An aspartate on a loop of the target lay between two antibody arginines, forming a salt bridge with each. The target was the PRC barrel domain of ribosome maturation factor RimM from Lactiplantibacillus plantarum, and the binder was an antibody Fv. Every structure and binding outcome described here was computed, and none was measured.

Target sequence: AGEYYYHQIVGLQVVTTADEPLGTIKEILSPGANDVWVVKRDHGQSDVLLPKIPQVIKDVDLDAGVVTVELMEGL

Starting heavy-chain and light-chain sequences: VH: QVQLVQSGAEVKKPGSSVKVSCKASGYNFIVYQMHWVRQAPGQGLEWIGVIGVHRSRTAYNQKFKGRATITADKSTSTAYMELSSLRSEDTAVYYCARLPPQEGYDADDNTVWGQGTLVTVSS VL: QIQLTQSPSSLSASVGDRVTITCSASSSVKYMYWYQQKPGKAPKAWIYKTSNLQSGVPSRFSGSGSGTDYTLTISSLQPEDFATYYCQQNYEYPVTFGGGTKVEIK

Residues are numbered sequentially along each chain, not by an antibody scheme. Around that aspartate, target Asp19, the heavy-chain loops covered a stretch of loop and the neighbouring strands. Each variant was made from the best design so far, the incumbent, and compared with it.

Heavy-chain Arg55Asn replaced a CDR-H2 arginine that paired with target Asp19 and hydrogen-bonded to the backbone of target Thr17. The variant's predicted affinity decreased sharply, and no reliable complex emerged. Short, neutral asparagine probably could not supply both interactions.

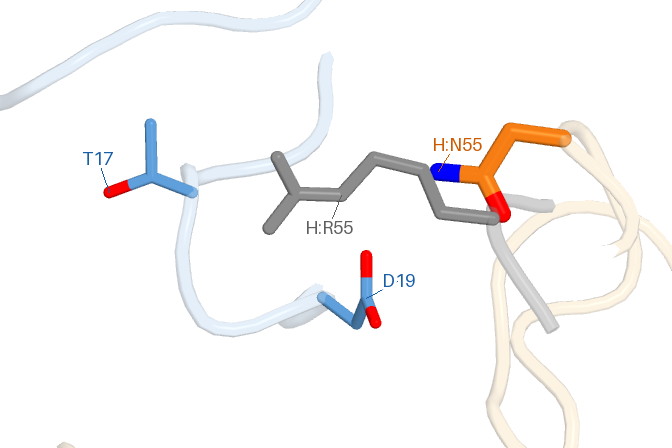
Heavy-chain Arg55Asn, with the old side chain gray, the new one orange, and target Thr17 and Asp19 blue. Here and below, any dashes link polar atoms that lie close in one sampled model; the discussion ignores those that don't recur across predictions.

Heavy-chain Tyr32Ser removed a CDR-H1 ring that rested on target Pro21. The change yielded a much looser predicted binder, with no dependable pose. Aromatic rings stack well on proline, and serine presumably left that surface uncovered.

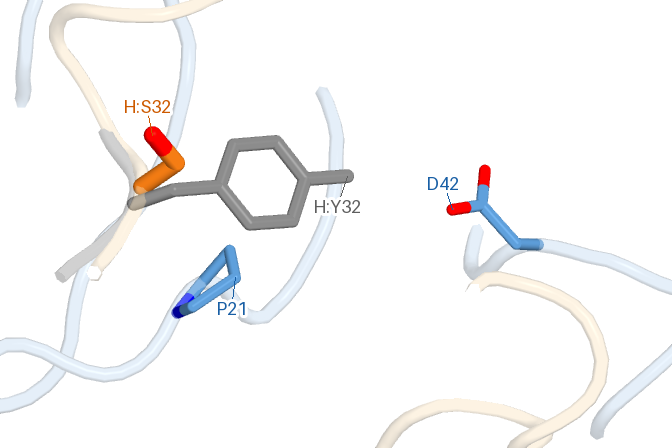
Heavy-chain Tyr32Ser beside target Pro21 and Asp42.

Heavy-chain Val31Leu, Gln33Leu, Ala107Thr and Asp108Asn came together. The valine had touched target Gln13 and Val15, the glutamine had bonded to the target Ala18 backbone, and the other two had grazed target Gln45 and His43. Judged against the incumbent, the set conferred greatly diminished predicted binding. The pose was uncertain; leucine cannot make glutamine's hydrogen bond, but no single change could be blamed.

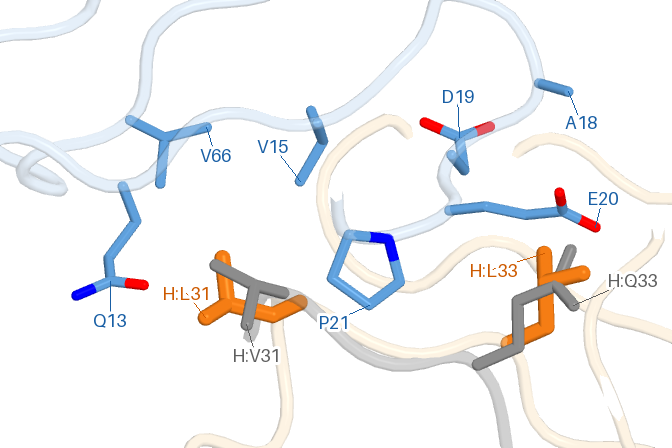
Heavy-chain Val31Leu and Gln33Leu near target Gln13, Val15, Ala18 and Asp19.

Heavy-chain His54Pro and Arg57Phe replaced the partners of target Asp61 and Asp19. They came with Ala107Thr and with Gln102Tyr, at a residue sharing a backbone hydrogen bond with target Glu20. Predicted affinity decreased. The binder could not be placed reliably, perhaps because two target carboxylates had lost polar partners.

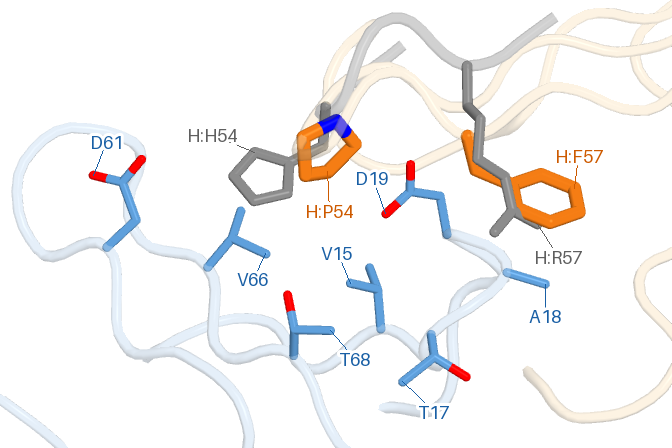
Heavy-chain His54Pro and Arg57Phe near target Asp19, Asp61 and Val66.

Heavy-chain Gly52Arg, Tyr105Pro, Asp106Asn and Asp108Glu altered a glycine skirting target Asp19, a tyrosine lying against target Leu22 and Leu71, and aspartates near target Asp42 and His43. They yielded a far looser predicted binder, without a trustworthy pose. Proline may have cost hydrophobic contact and bent CDR-H3, while arginine may have crowded CDR-H2.

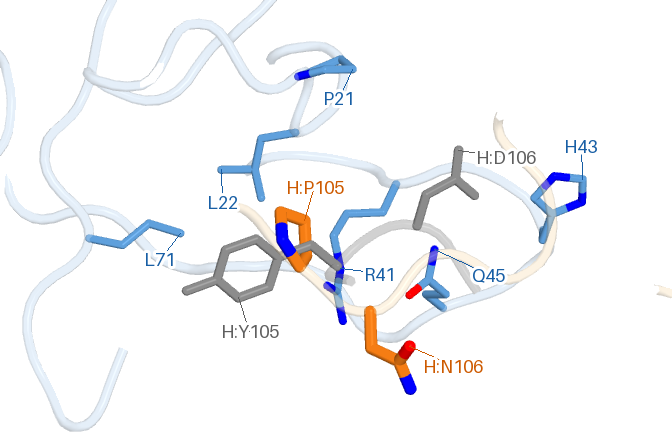
Heavy-chain Tyr105Pro and Asp106Asn near target Leu22, Arg41, Gln45 and Leu71.

Heavy-chain Val31Tyr, Gln33Tyr, Arg57Lys and Pro101His changed residues touching target Val15, Ala18, Asp19 and Glu20, respectively. Against the incumbent, they conferred much weaker predicted binding. The contacts were unresolved, though three new rings may have been too bulky.

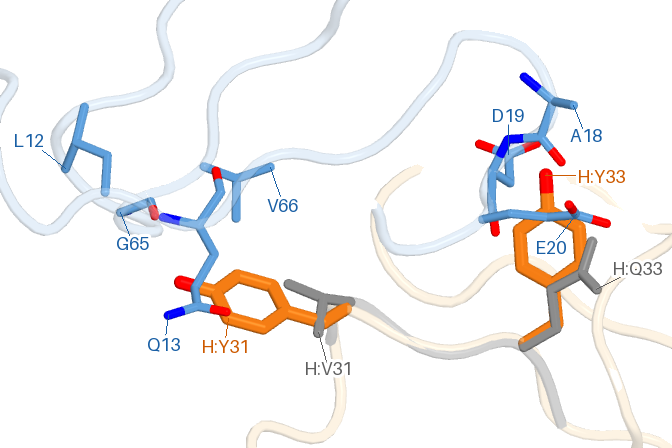
Heavy-chain Val31Tyr and Gln33Tyr, laid onto the earlier design's pose, near target Gln13, Ala18 and Asp19.

Heavy-chain Tyr32Leu and Arg55His revisited the partners of target Pro21 and Asp19. The variant's computed affinity decreased, and its pose was unsettled. Leucine lacks a flat ring, and histidine lacks arginine's reach and dependable charge; either could have mattered.

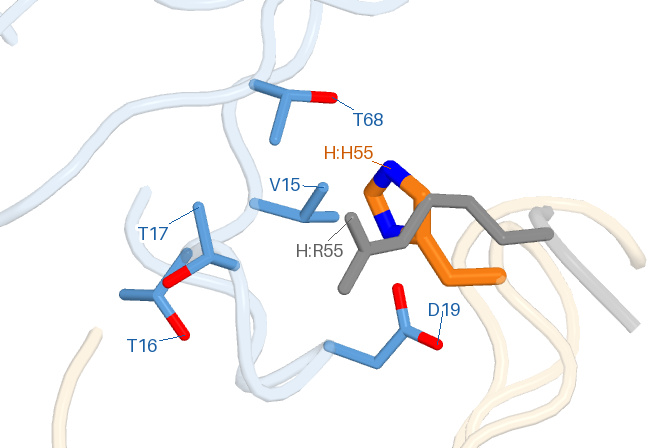
Heavy-chain Arg55His near target Thr17, Asp19 and Thr68.

Heavy-chain Asn28Gly removed a side chain that brushed target Gln13, while Arg55Gln replaced the arginine spanning target Thr17 and Asp19. The pair yielded a looser predicted binder. The new glutamine only grazed target Asp19 and Thr68, and heavy-chain Gln33 lost its bond to target Ala18. The arginine's missing salt bridge and hydrogen bond seemed the likelier cause.

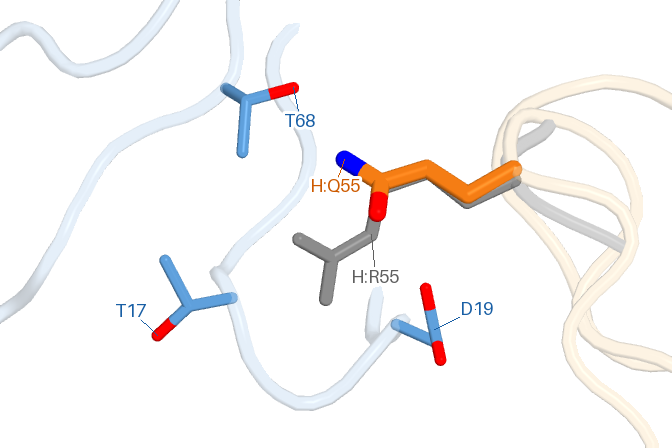
Heavy-chain Arg55Gln beside target Thr17, Asp19 and Thr68.

Heavy-chain Tyr32Ile and Gln33Val put branched aliphatic groups in place of the ring on target Pro21 and the amide bonded to target Ala18. Relative to the incumbent, predicted binding was greatly diminished. No convincing complex formed in the model, plausibly because both stacking and hydrogen bonding were sacrificed.

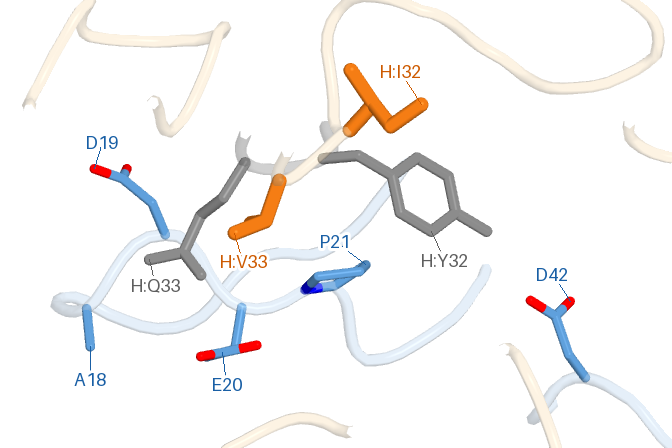
Heavy-chain Gln33Val and Tyr32Ile near target Ala18, Asp19 and Pro21.

Heavy-chain Val31Leu enlarged the residue against target Gln13 and Val15, and Ala107Ser added a hydroxyl near target Gln45. Predicted affinity decreased. Leucine kept valine's partners and serine settled against target His43, so the contacts did not explain the loss.

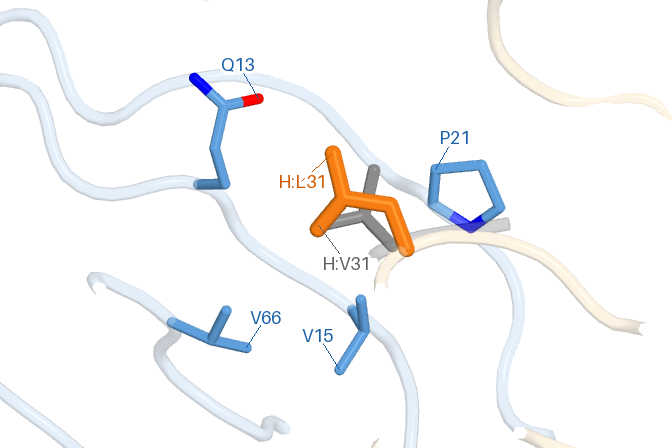
Heavy-chain Val31Leu beside target Gln13 and Val15.

Heavy-chain Pro101Gly and Ala107Asp changed a CDR-H3 proline resting on target Glu20 and the alanine that brushed target Gln45. They yielded a tighter predicted binder, which became the incumbent. The aspartate hydrogen-bonded to target His43, despite lying near the like charge of target Asp42. The glycine made little contact, but heavy-chain Glu103 gained a hydrogen bond to target Thr16. A more flexible loop, the new polar bonds, or both may have helped.

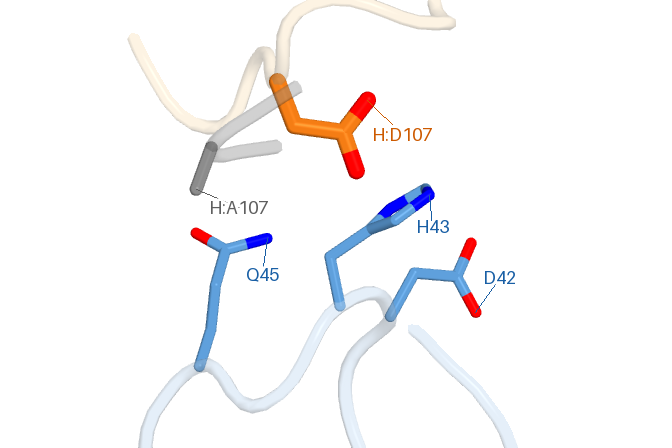
Heavy-chain Ala107Asp near target Asp42, His43 and Gln45.

Heavy-chain Val31Pro and Asp109Leu replaced a valine now touching target Gln13, Val15 and Pro21, and an aspartate hydrogen-bonded to target His43. Judged against the incumbent, they conferred essentially no change in predicted binding and were not kept. Proline retained only target Gln13, and leucine lay against the histidine, suggesting that the lost contacts were dispensable or offset.

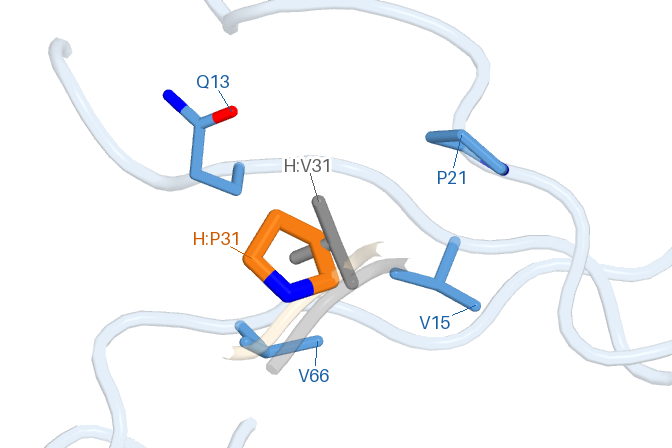
Heavy-chain Val31Pro near target Gln13, Val15 and Pro21.

Heavy-chain Ile30Thr and Arg57Lys altered a glancing contact with target Val66 and a salt bridge to target Asp19. Alongside them, Glu103Ala and Tyr105Asn removed the carboxylate bonded to target Thr16 and the ring against target Leu22, Arg41 and Leu71. Predicted affinity fell steeply, leaving no reliable pose. Stripping CDR-H3 of two well-engaged side chains was a plausible cause, though not an isolated one.

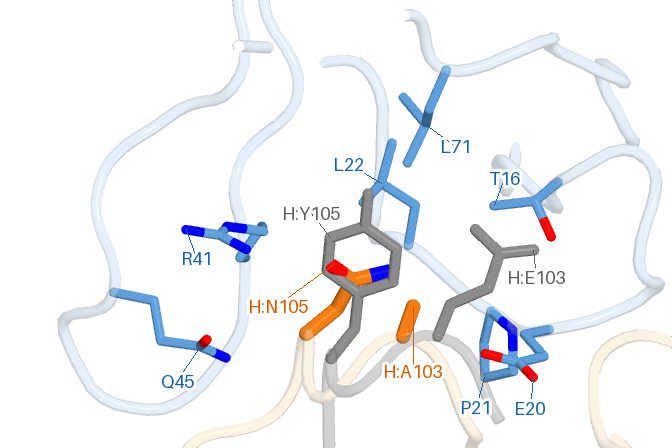
Heavy-chain Tyr105Asn and Glu103Ala near target Thr16, Glu20, Leu22 and Leu71.

Heavy-chain Tyr32Arg and Arg55Thr exchanged the ring on target Pro21 and an arginine paired with target Asp19. They yielded a looser predicted binder. The new arginine still touched the proline, and threonine hydrogen-bonded to the aspartate, but the salt bridge disappeared, as did bonds to target Thr17, Ala18 and Asp61. A neutral hydrogen bond was probably a poor substitute for the charged pair.

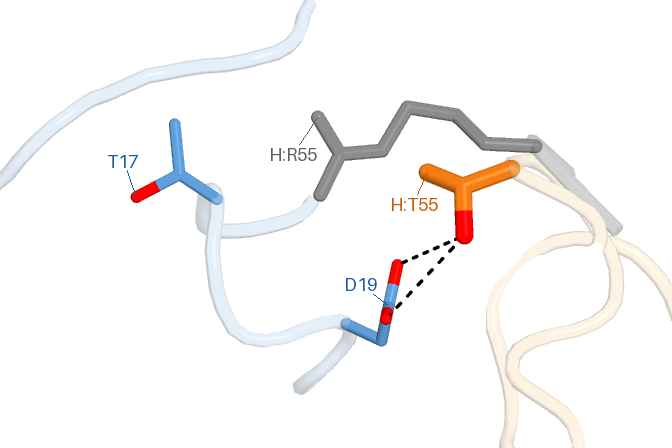
Heavy-chain Arg55Thr beside target Thr17 and Asp19.

Heavy-chain Asp109Leu, on its own, removed a hydrogen-bonding partner of target His43. It conferred no appreciable change in predicted binding, and the incumbent stayed. Leucine still lay against the histidine ring, so nonpolar contact apparently served about as well.

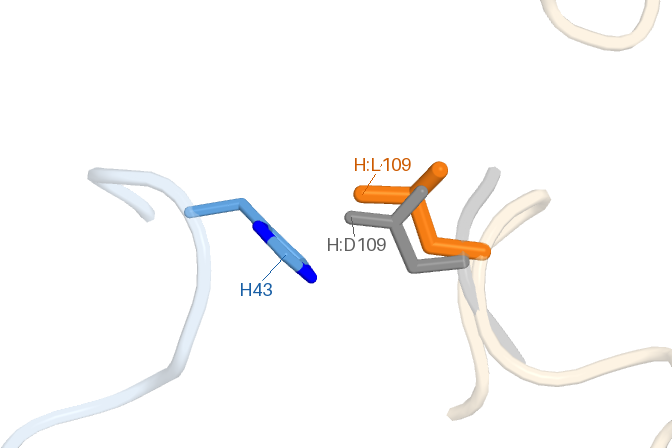
Heavy-chain Asp109Leu beside target His43.

Heavy-chain Val31Pro and Asp109Leu returned with Gly52Ala and His54Tyr. The glycine had scarcely reached target Asp19, while the histidine had bonded to target Asp61 and touched target Val66. The variant's predicted affinity increased, and all four changes were carried forward. Tyrosine kept the hydrogen bond while covering target Asp61, Ala64 and Val66, and alanine met target Asp19. Heavy-chain Gln33 shifted its bond to the target Asp19 backbone, and heavy-chain Tyr32 gained one to target Asp42. Since the returning pair had been neutral, fuller packing by one or both CDR-H2 changes was the likely source of the gain.

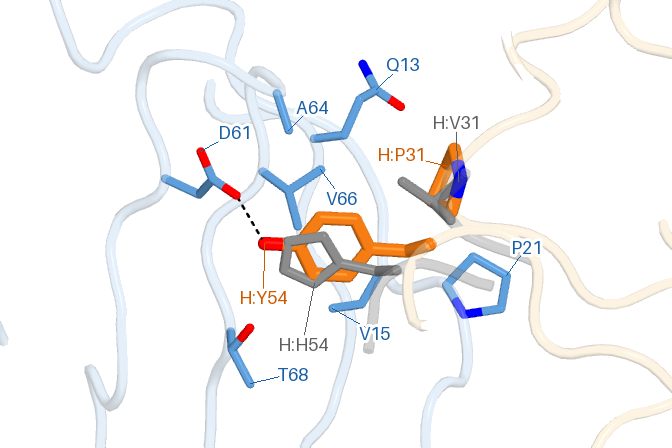
Heavy-chain His54Tyr and Val31Pro near target Gln13, Asp61, Ala64 and Val66.

Heavy-chain Asp108Gly removed a carboxylate with no persistent target contact. It yielded a tighter predicted binder and was kept. Glycine also stayed clear of the target; heavy-chain Tyr105 gained contact with target Thr16, while some packing on target Ala18 and His43 was lost. These shifts did not clearly explain the result. Less negative charge near an acidic surface, or an easier loop turn, may have contributed.

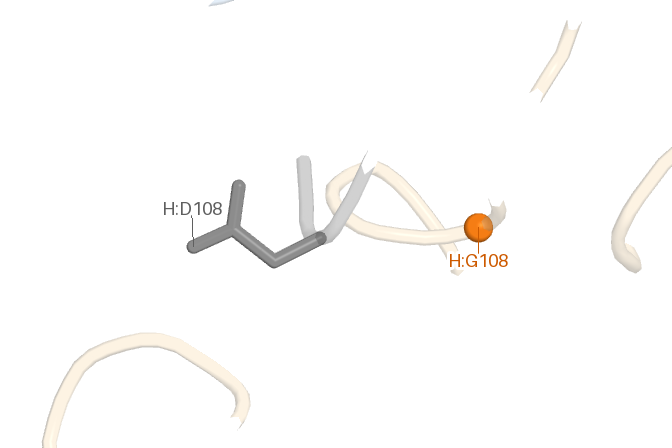
Heavy-chain Asp108Gly, with the old binder laid onto the new pose and no target residue close enough to be drawn.

The best design thus carried heavy-chain Val31Pro, Gly52Ala, His54Tyr, Pro101Gly, Ala107Asp, Asp108Gly and Asp109Leu, with the light-chain sequence unchanged. Its predicted binding was far better than that of the starting design, and its interface was modelled with confidence.

Its sequences were: VH: QVQLVQSGAEVKKPGSSVKVSCKASGYNFIPYQMHWVRQAPGQGLEWIGVIAVYRSRTAYNQKFKGRATITADKSTSTAYMELSSLRSEDTAVYYCARLPGQEGYDDGLNTVWGQGTLVTVSS VL: QIQLTQSPSSLSASVGDRVTITCSASSSVKYMYWYQQKPGKAPKAWIYKTSNLQSGVPSRFSGSGSGTDYTLTISSLQPEDFATYYCQQNYEYPVTFGGGTKVEIK

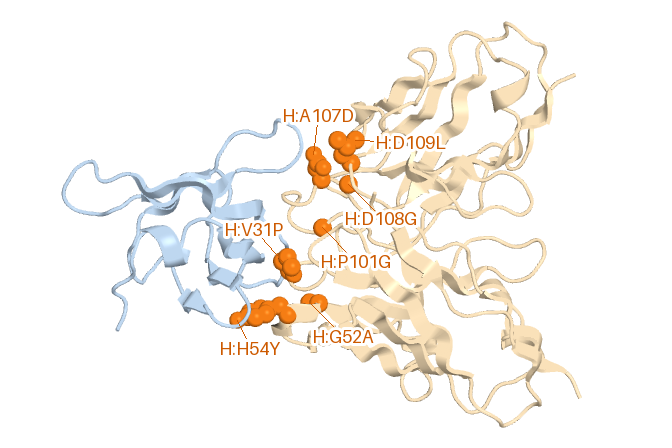
The whole final complex, with the target pale blue, the binder pale orange and side chains that differ from the start as orange spheres.

The predictions favored a binder that met target Asp19 with long, positive side chains, heavy-chain Arg55 and Arg57, with the evidence strongest for Arg55. Nearby, they favored a small alanine at heavy-chain 52 and a hydrogen-bonding glutamine at 33. Aromatic rings carried the surrounding packing: heavy-chain Tyr32 on target Pro21, heavy-chain Tyr54 across target Asp61, Ala64 and Val66, and heavy-chain Tyr105 against target Leu22 and Leu71.

The preferred heavy-chain CDR-H3 had glycines at 101 and 108, backbone hydrogen bonds with target Glu20, and acceptors at 103 and 107 for target Thr16 and His43. Heavy-chain 109 tolerated aspartate or leucine, and 31 valine or proline. The predictions argued most directly against shortening and neutralizing heavy-chain Arg55 or removing the ring of heavy-chain Tyr32. Replacing heavy-chain Gln33 or Tyr105 was also disfavored, although those changes were seen only in combination with others.